Designing a minibinder against a bacterial translation initiation factor

A glutamine sits on a strand of the target, a bacterial translation initiation factor, with a glycine-rich stretch and several lysines nearby. Its amide can both donate and accept hydrogen bonds.

Target sequence: MSKKVTKGQGWSLVSATTEETTKVTSLSPQQQKVKIFVEKRKKGKVVTVVDNIVLNDKDMKALSKKLKAACGVGGTVGKEHIELQGDCCEKVKAWLQKANWGVA

Starting binder, 88 residues: QILNLSPEEAYDFVDAGASAIYGSEEDDKAIELFVEQYEKNPLVREVMLEYAKDPDNKKIVINSINWLGGGENEQRLIAVLLDVLAQQ

A model of the two together, with the target as the first chain:
Amino acid sequence: MSKKVTKGQGWSLVSATTEETTKVTSLSPQQQKVKIFVEKRKKGKVVTVVDNIVLNDKDMKALSKKLKAACGVGGTVGKEHIELQGDCCEKVKAWLQKANWGVA
Amino acid sequence: QILNLSPEEAYDFVDAGASAIYGSEEDDKAIELFVEQYEKNPLVREVMLEYAKDPDNKKIVINSINWLGGGENEQRLIAVLLDVLAQQ
């Protein structure tokens, strides 16, 4: 396993409080092949996963803010995916279609 | 104890902490850090209160309260978010 040490301050704190250089070149919306699905979590909760996103960190944060606002829910941003509270599949699909994103 | 954050880093911290998906693993340390900084870090508290003035962010805060479960640390986070709304 890699020996690279993060600052160890929680799930998203490293990307929020550390200098981040993107290693990924953002694809255009039309070049994306985003996957959208609902995932059941513990205690009867569900989340919407927006996966297979190819964006640098800055663009990923920007997308997450737009999707959270469009769906009116909280969410967590990852390197290649965004998770949203609840079942937002239809709202996410609608937003992506209006913005001319490729959807898998 | 008190994170040394720039205002921009504090915003990102608040945005991530207030709206994150915790229920997948009960991430106790992440919740404890957010609650601690809200209570003890004046910059984080001020940025969190300003964050919630935005109507879109306020809606996210409200919906996060409704989404969070009954776990002990989740209840502590709910208490913070309710305090944030009460200060509006």
């Amino acid at each position: 396993m890699s020996k690279k040490v993060t600052k160890g301050q929680g799930w998203s704190l490293v990307s929020a409080t550390t200098e981040e250089t993107t290693k990924v070149t953002s694809l255009s919306p039309q070049q994306q092949k985003v996957k959208i699905f609902v995932e059941k979590r513990k205690k009867g909760k569900v989340v919407t996963v927006v996966d297979n996103i190819v964006l640098n960190d800055k663009d990923m944060k920007a997308l997450s803010k737009k999707l959270k606002a469009a769906c009116g829910v909280g969410g967590t941003v990852g390197k290649e995916h965004i998770e949203l509270q609840g079942d937002c599949c239809e709202k996410v699909k609608a937003w992506l279609q209006k913005a001319n994103w490729g959807v898998a | 104890q008190i994170l040394n954050l720039s205002p921009e880093e504090a915003y990102d911290f608040v945005d991530a902490g207030a709206s994150a998906i915790y229920g997948s693993e009960e991430d106790d340390k992440a919740i404890e850090l957010f609650v601690e900084q809200y209570e003890k870090n004046p910059l984080v508290r001020e940025v969190m209160l300003e964050y919630a003035k935005d109507p879109d962010n306020k809606k996210i805060v409200i919906n996060s309260i409704n989404w969070l479960g009954g776990g002990e640390n989740e209840q502590r986070l709910i208490a913070v978010l309710l305090d944030v709304l009460a200060q509006q």

At the start, binder Ser19 and Ser64 hydrogen-bond to this glutamine, Gln85, while binder Ile21 and Trp67 rest against it. All structures and binding effects here are computed, and none has been tested by experiment. Each variant is built from and compared with the reference, the best design so far, and its changes are kept only where stated.

1. The Ile60Met form of the binder is predicted to grip the target less tightly. Both side chains reach from helix 4 to target Lys68 and Val73, and binder Glu74 gains a salt bridge to target Lys43. The contacts do not explain the decline, though flexible methionine may fit less snugly.

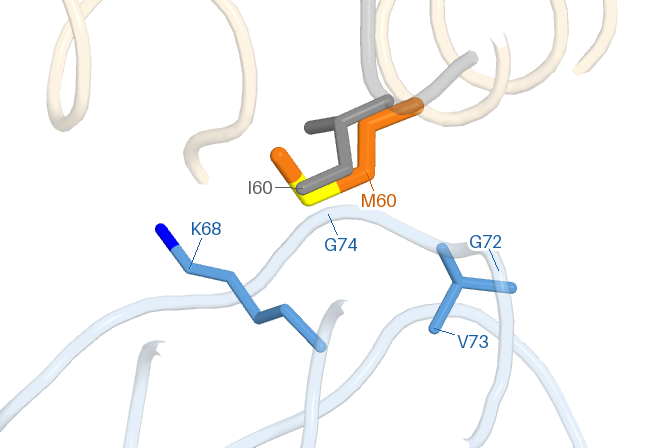
Ile60Met, with the old side chain gray, the new one orange, and target Lys68, Gly72, Val73 and Gly74 blue. Throughout, dashed lines are the polar contacts of just the one model drawn; the text goes by what most predictions agree on, which may be fewer bonds.

2. Glu74Asp is a probable wash for modeled binding. This helix 5 position keeps its salt bridge to target Lys45, suggesting that either length of acid reaches the lysine.

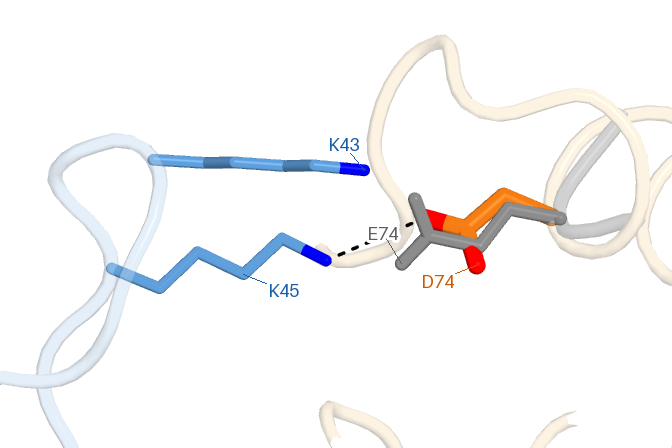
Glu74Asp with target Lys43 and Lys45.

3. The Tyr22Asn variant is expected to bind about as strongly. The loop tyrosine only grazes target Trp11, whereas asparagine hydrogen-bonds to target Glu83 and, through its backbone, Arg41. Neighboring binder Ile21 loses its packing against target Val47 and Gly75, so gains and losses may cancel.

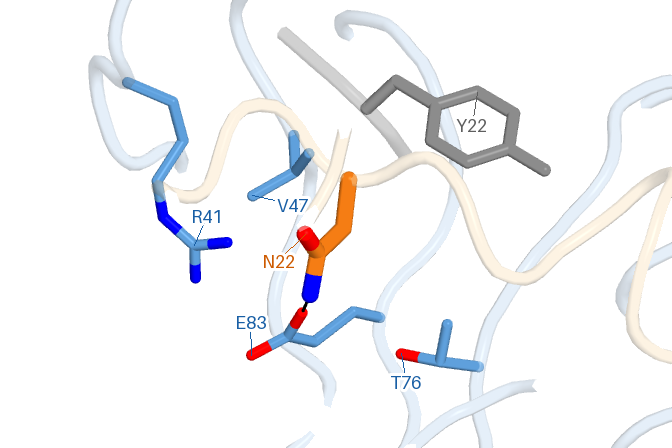
Tyr22Asn, with the old binder laid onto the new pose, and target Arg41, Val47, Thr76 and Glu83.

4. Gly23Gln makes predicted binding stronger. The loop glycine hardly meets target Lys42, but glutamine hydrogen-bonds to that residue's backbone and lies against target Arg41. The added side chain apparently outweighs packing lost at target Thr76 and Trp11. This variant becomes the reference.

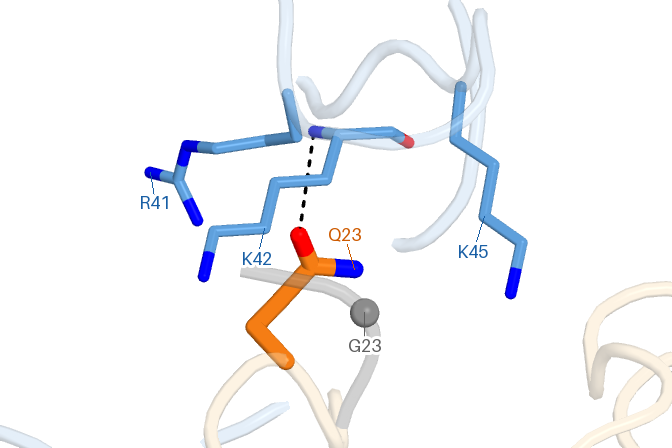
Gly23Gln with target Arg41, Lys42 and Lys45.

5. Glu26Thr is likely a setback for computed binding. Neither residue at this helix 2 position holds a steady target contact, so the cause is unclear. The binder shifts, and its Ser19 loses a hydrogen bond to target Lys68.

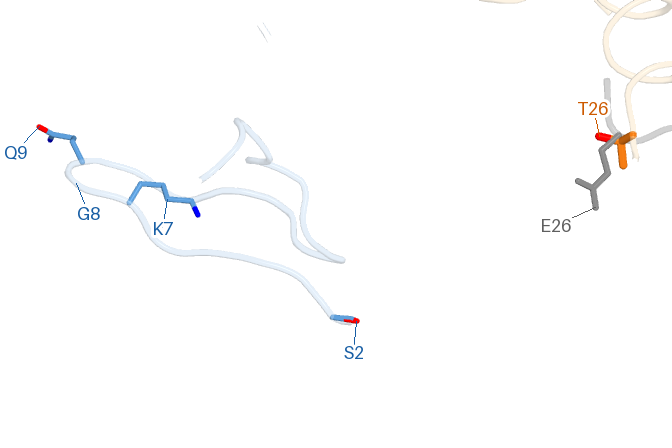
Glu26Thr with target Ser2, Lys7, Gly8 and Gln9.

6. For the Trp67Ile variant, the predicted strength of binding shrinks. The helix 4 tryptophan covers target Lys45, Val46, Val47 and Gln85. In a shifted pose, isoleucine reaches only Gln85, probably because it lacks a ring's breadth.

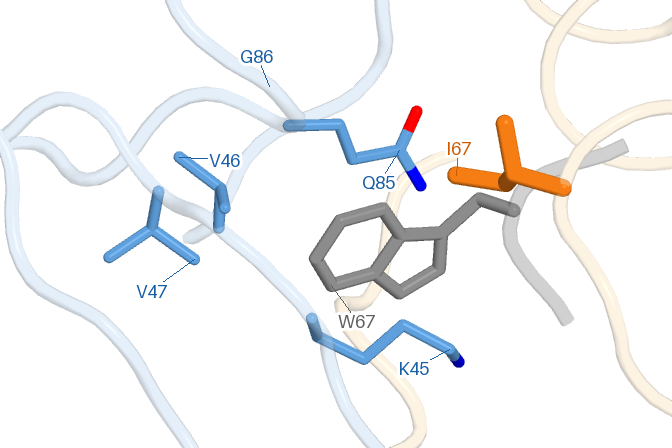
Trp67Ile with target Lys45, Val46, Val47 and Gln85.

7. The Glu26Asp, Phe34Trp and Lys59Ile form is modeled to grip less tightly. In helix 2, position 26 still has no steady partner, and the ring at 34 trades target Leu13 for Trp11. Position 59 in helix 4 stays against target Gly72. The pose moves, and no single change can be blamed.

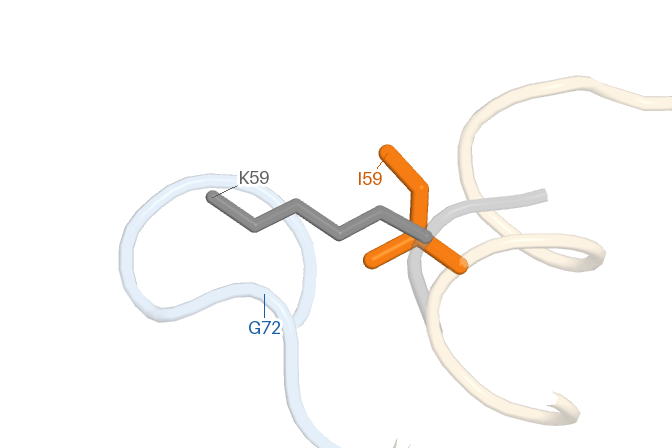
Lys59Ile with target Gly72.

8. Ala20Gly, Trp67Tyr and Leu68Met together: a probable improvement in predicted binding. As the binder shifts, loop position 20 exchanges packing against target Trp11 for a backbone hydrogen bond to Gln85. Binder Tyr67 keeps a ring on target Lys45 and Gln85 and hydrogen-bonds to the Val46 backbone, while the binder's loop Met68 has no steady contact. Glycine's flexibility and tyrosine's polar tip may help, but neither is tested alone. All three changes are kept.

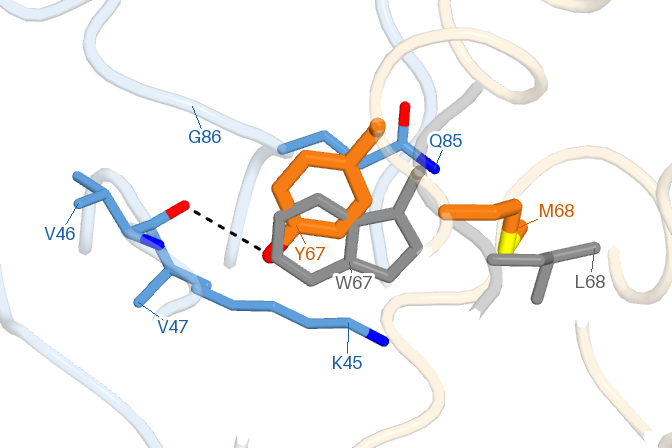
Trp67Tyr and Leu68Met with target Lys45, Val46, Val47 and Gln85.

9. The Glu9Leu, Asp56Ala and Ile60Thr variant is expected to bind far less strongly. The pose shifts, with Leu9 in binder helix 1 just brushing target Ala16 and Thr17. In helix 4, position 56 lets go of target Ala69, and position 60 gives up packing against target Lys68 and Val73 for glancing contact. Lost helix 4 packing is a plausible cause.

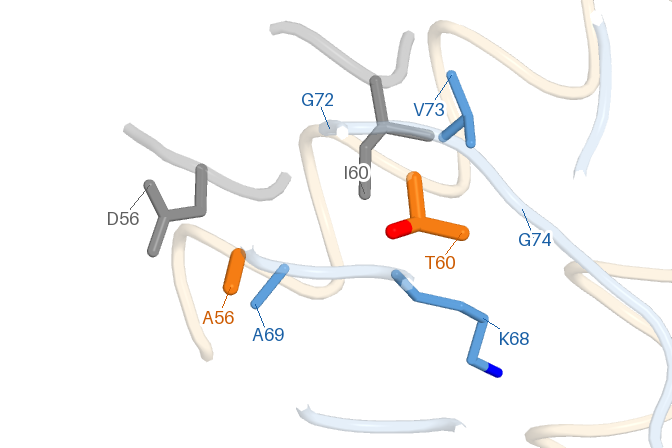
Ile60Thr and Asp56Ala with target Lys68, Ala69, Gly72 and Val73.

10. Leu33Phe, Lys59Ile and Leu81Phe make computed binding stronger. Positions 33 and 81, in helices 2 and 5, lack steady target contacts before and after, and position 59 remains on target Gly72. Binder Gln23 regains its hydrogen bond to the target Lys42 backbone. The phenylalanines might improve internal packing, but the contacts leave the credit unsettled. All three enter the reference.

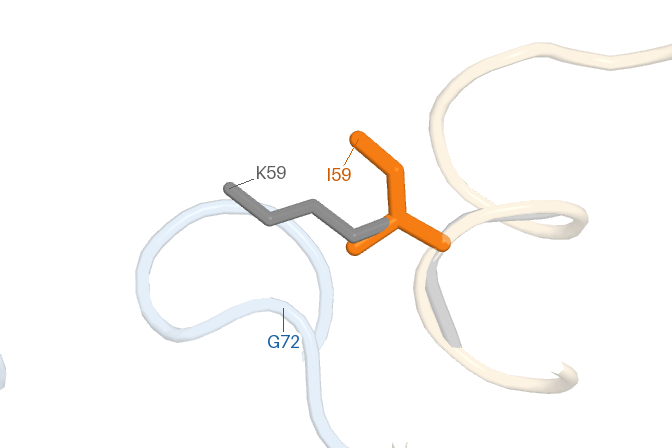
Lys59Ile beside target Gly72.

11. Ser64Leu is likely an improvement in modeled binding. The helix 4 serine hydrogen-bonds to target Gln85, which leucine only skims. Gln85 now bonds to the backbone of binder Ala18, and binder Ile60 adds packing against target Gly72. This rearrangement may repay the polar contacts lost, including binder Asp12's salt bridge to target Lys61. Leu64 is carried forward.

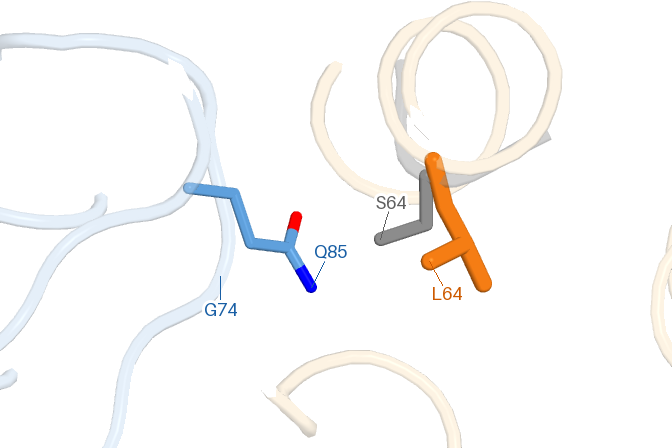
Ser64Leu with target Gly74 and Gln85.

12. For the Ala18Glu, Ser19Thr and Glu74Lys variant, predicted binding strength shrinks sharply. No reliable pose emerges, so only the old contacts offer clues. In helix 1, Ala18 bonds to target Gln85 and Ser19 nestles against target Gly74 and Gly75, where larger residues may crowd. Lysine at binder position 74 may repel the former partner, target Lys45.

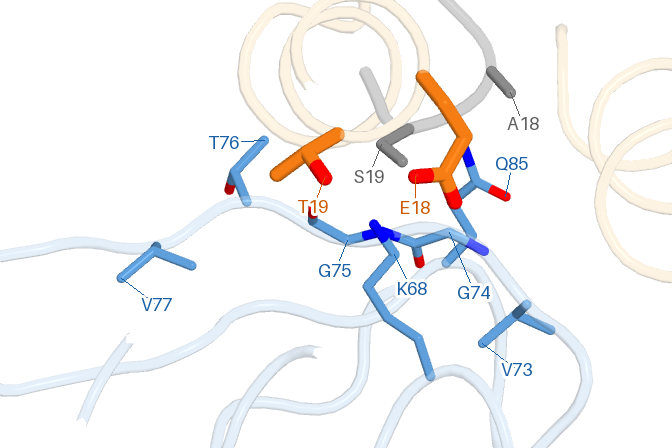
Ser19Thr and Ala18Glu, laid onto the earlier pose, with target Lys68, Gly74, Gly75 and Gln85.

13. The Asp12Tyr, Asp15Leu and Met68Ala form is predicted to grip far less tightly. Its placement on the target is uncertain. In the reference, binder Asp12 and Met68 only graze target lysines, whereas Asp15 in helix 1 forms a salt bridge with target Lys68. Removing that charge is the leading suspect, although it is not isolated.

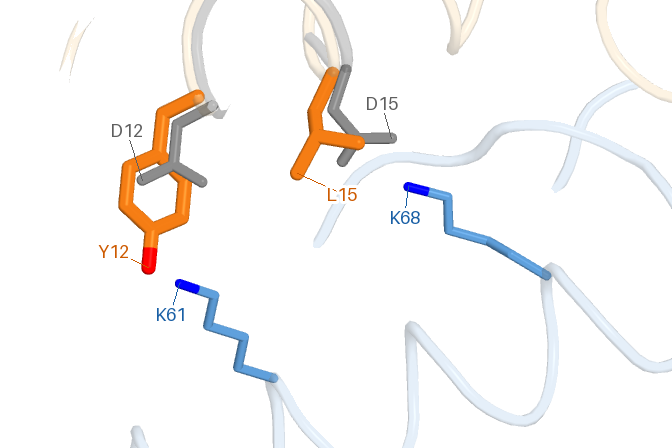
Asp12Tyr and Asp15Leu, laid onto the earlier pose, with target Lys61 and Lys68.

14. Tyr22Ser: a large predicted impairment of binding. Tyrosine's backbone hydrogen bond to target Lys45 gives way to faint contact with target Trp11. The binder moves, and its Ser19 loses hydrogen bonds to target Lys68 and Gly75. Since asparagine is tolerated in an earlier reference, a ring seems optional, but serine may be too small to hold the loop in place.

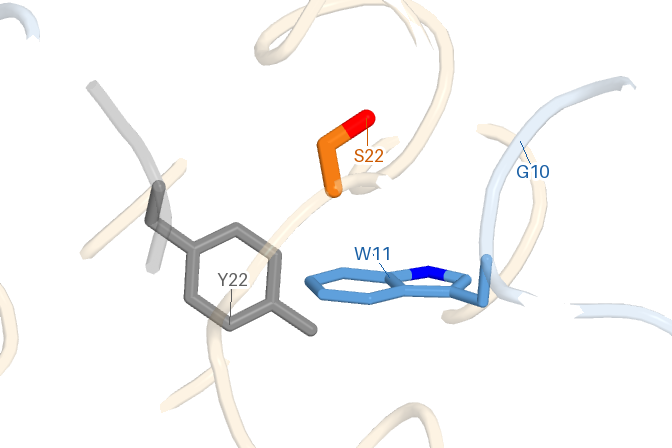
Tyr22Ser, with the old binder laid onto the new pose, and target Gly10 and Trp11.

15. The Ile60Ala variant is expected to bind far less strongly. Isoleucine spans target Lys68, Gly72 and Val73, while alanine retains only Val73 and the pose shifts. Together with the methionine and threonine variants, this suggests a need for nonpolar bulk of a particular shape.

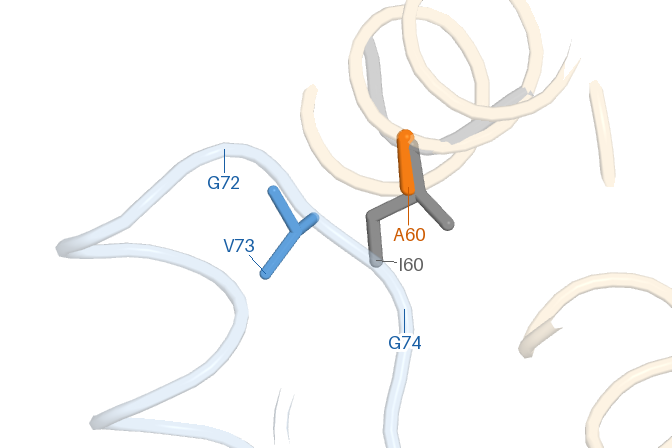
Ile60Ala, with the old binder laid onto the new pose, and target Gly72, Val73 and Gly74.

16. Asn63Lys makes computed binding much weaker. The helix 4 asparagine hydrogen-bonds to the target Gly72 backbone, whereas lysine leans on target Val73. The binder shifts, and its Ser19 again loses hydrogen bonds to target Lys68 and Gly75. A short, neutral amide probably suits this exposed backbone better than a long, charged chain.

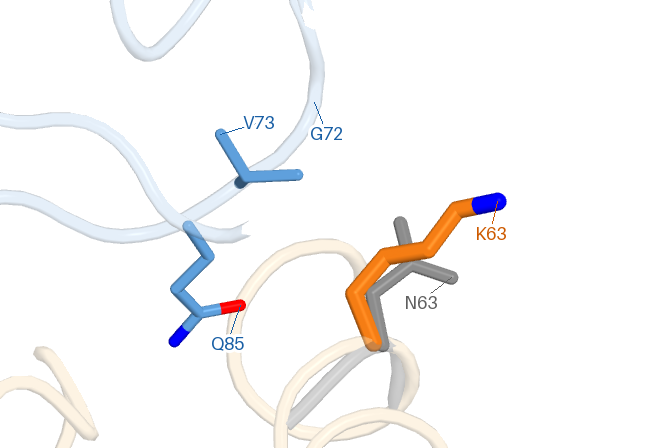
Asn63Lys, with the old binder laid onto the new pose, and target Gly72, Val73 and Gln85.

The best design is variant 11, predicted to bind far better than the start. It carries Ala20Gly, Gly23Gln, Leu33Phe, Lys59Ile, Ser64Leu, Trp67Tyr, Leu68Met and Leu81Phe.

Final sequence: QILNLSPEEAYDFVDAGASGIYQSEEDDKAIEFFVEQYEKNPLVREVMLEYAKDPDNKIIVINLINYMGGGENEQRLIAVFLDVLAQQ

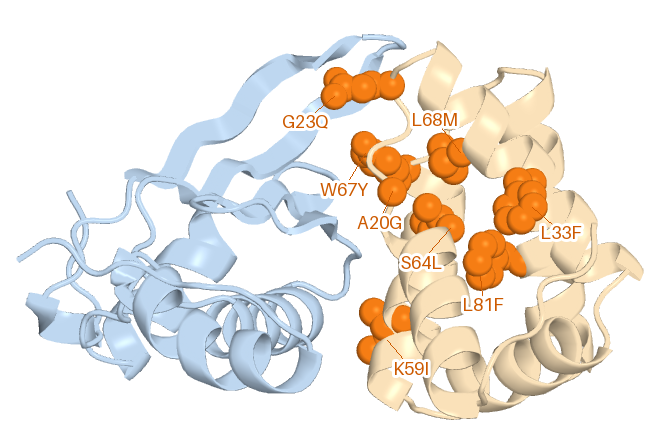
The final complex, with the target pale blue, the binder pale orange, and side chains that differ from the start as orange spheres.

The predictions favor a binder that fits closely around the target's stretch from Gly72 to Gly75, using a small serine at 19, a branched, nonpolar isoleucine at 60 and an asparagine at 63. On the target's strands, they favor binder Ile21 for packing, glutamine at 23 and an aromatic ring at 67. Target Gln85 can take its hydrogen bonds from the binder's backbone at 18 and 20, allowing leucine at 64. Acids at binder positions 15, 28 and 74 pair with target Lys68, Lys43 and Lys45, respectively. The models argue against shrinking or reshaping position 60, serine at 22, lysine at 63 and isoleucine at 67. Less certainly, since those changes come in groups, they also disfavor removing the acids at 15 and 74.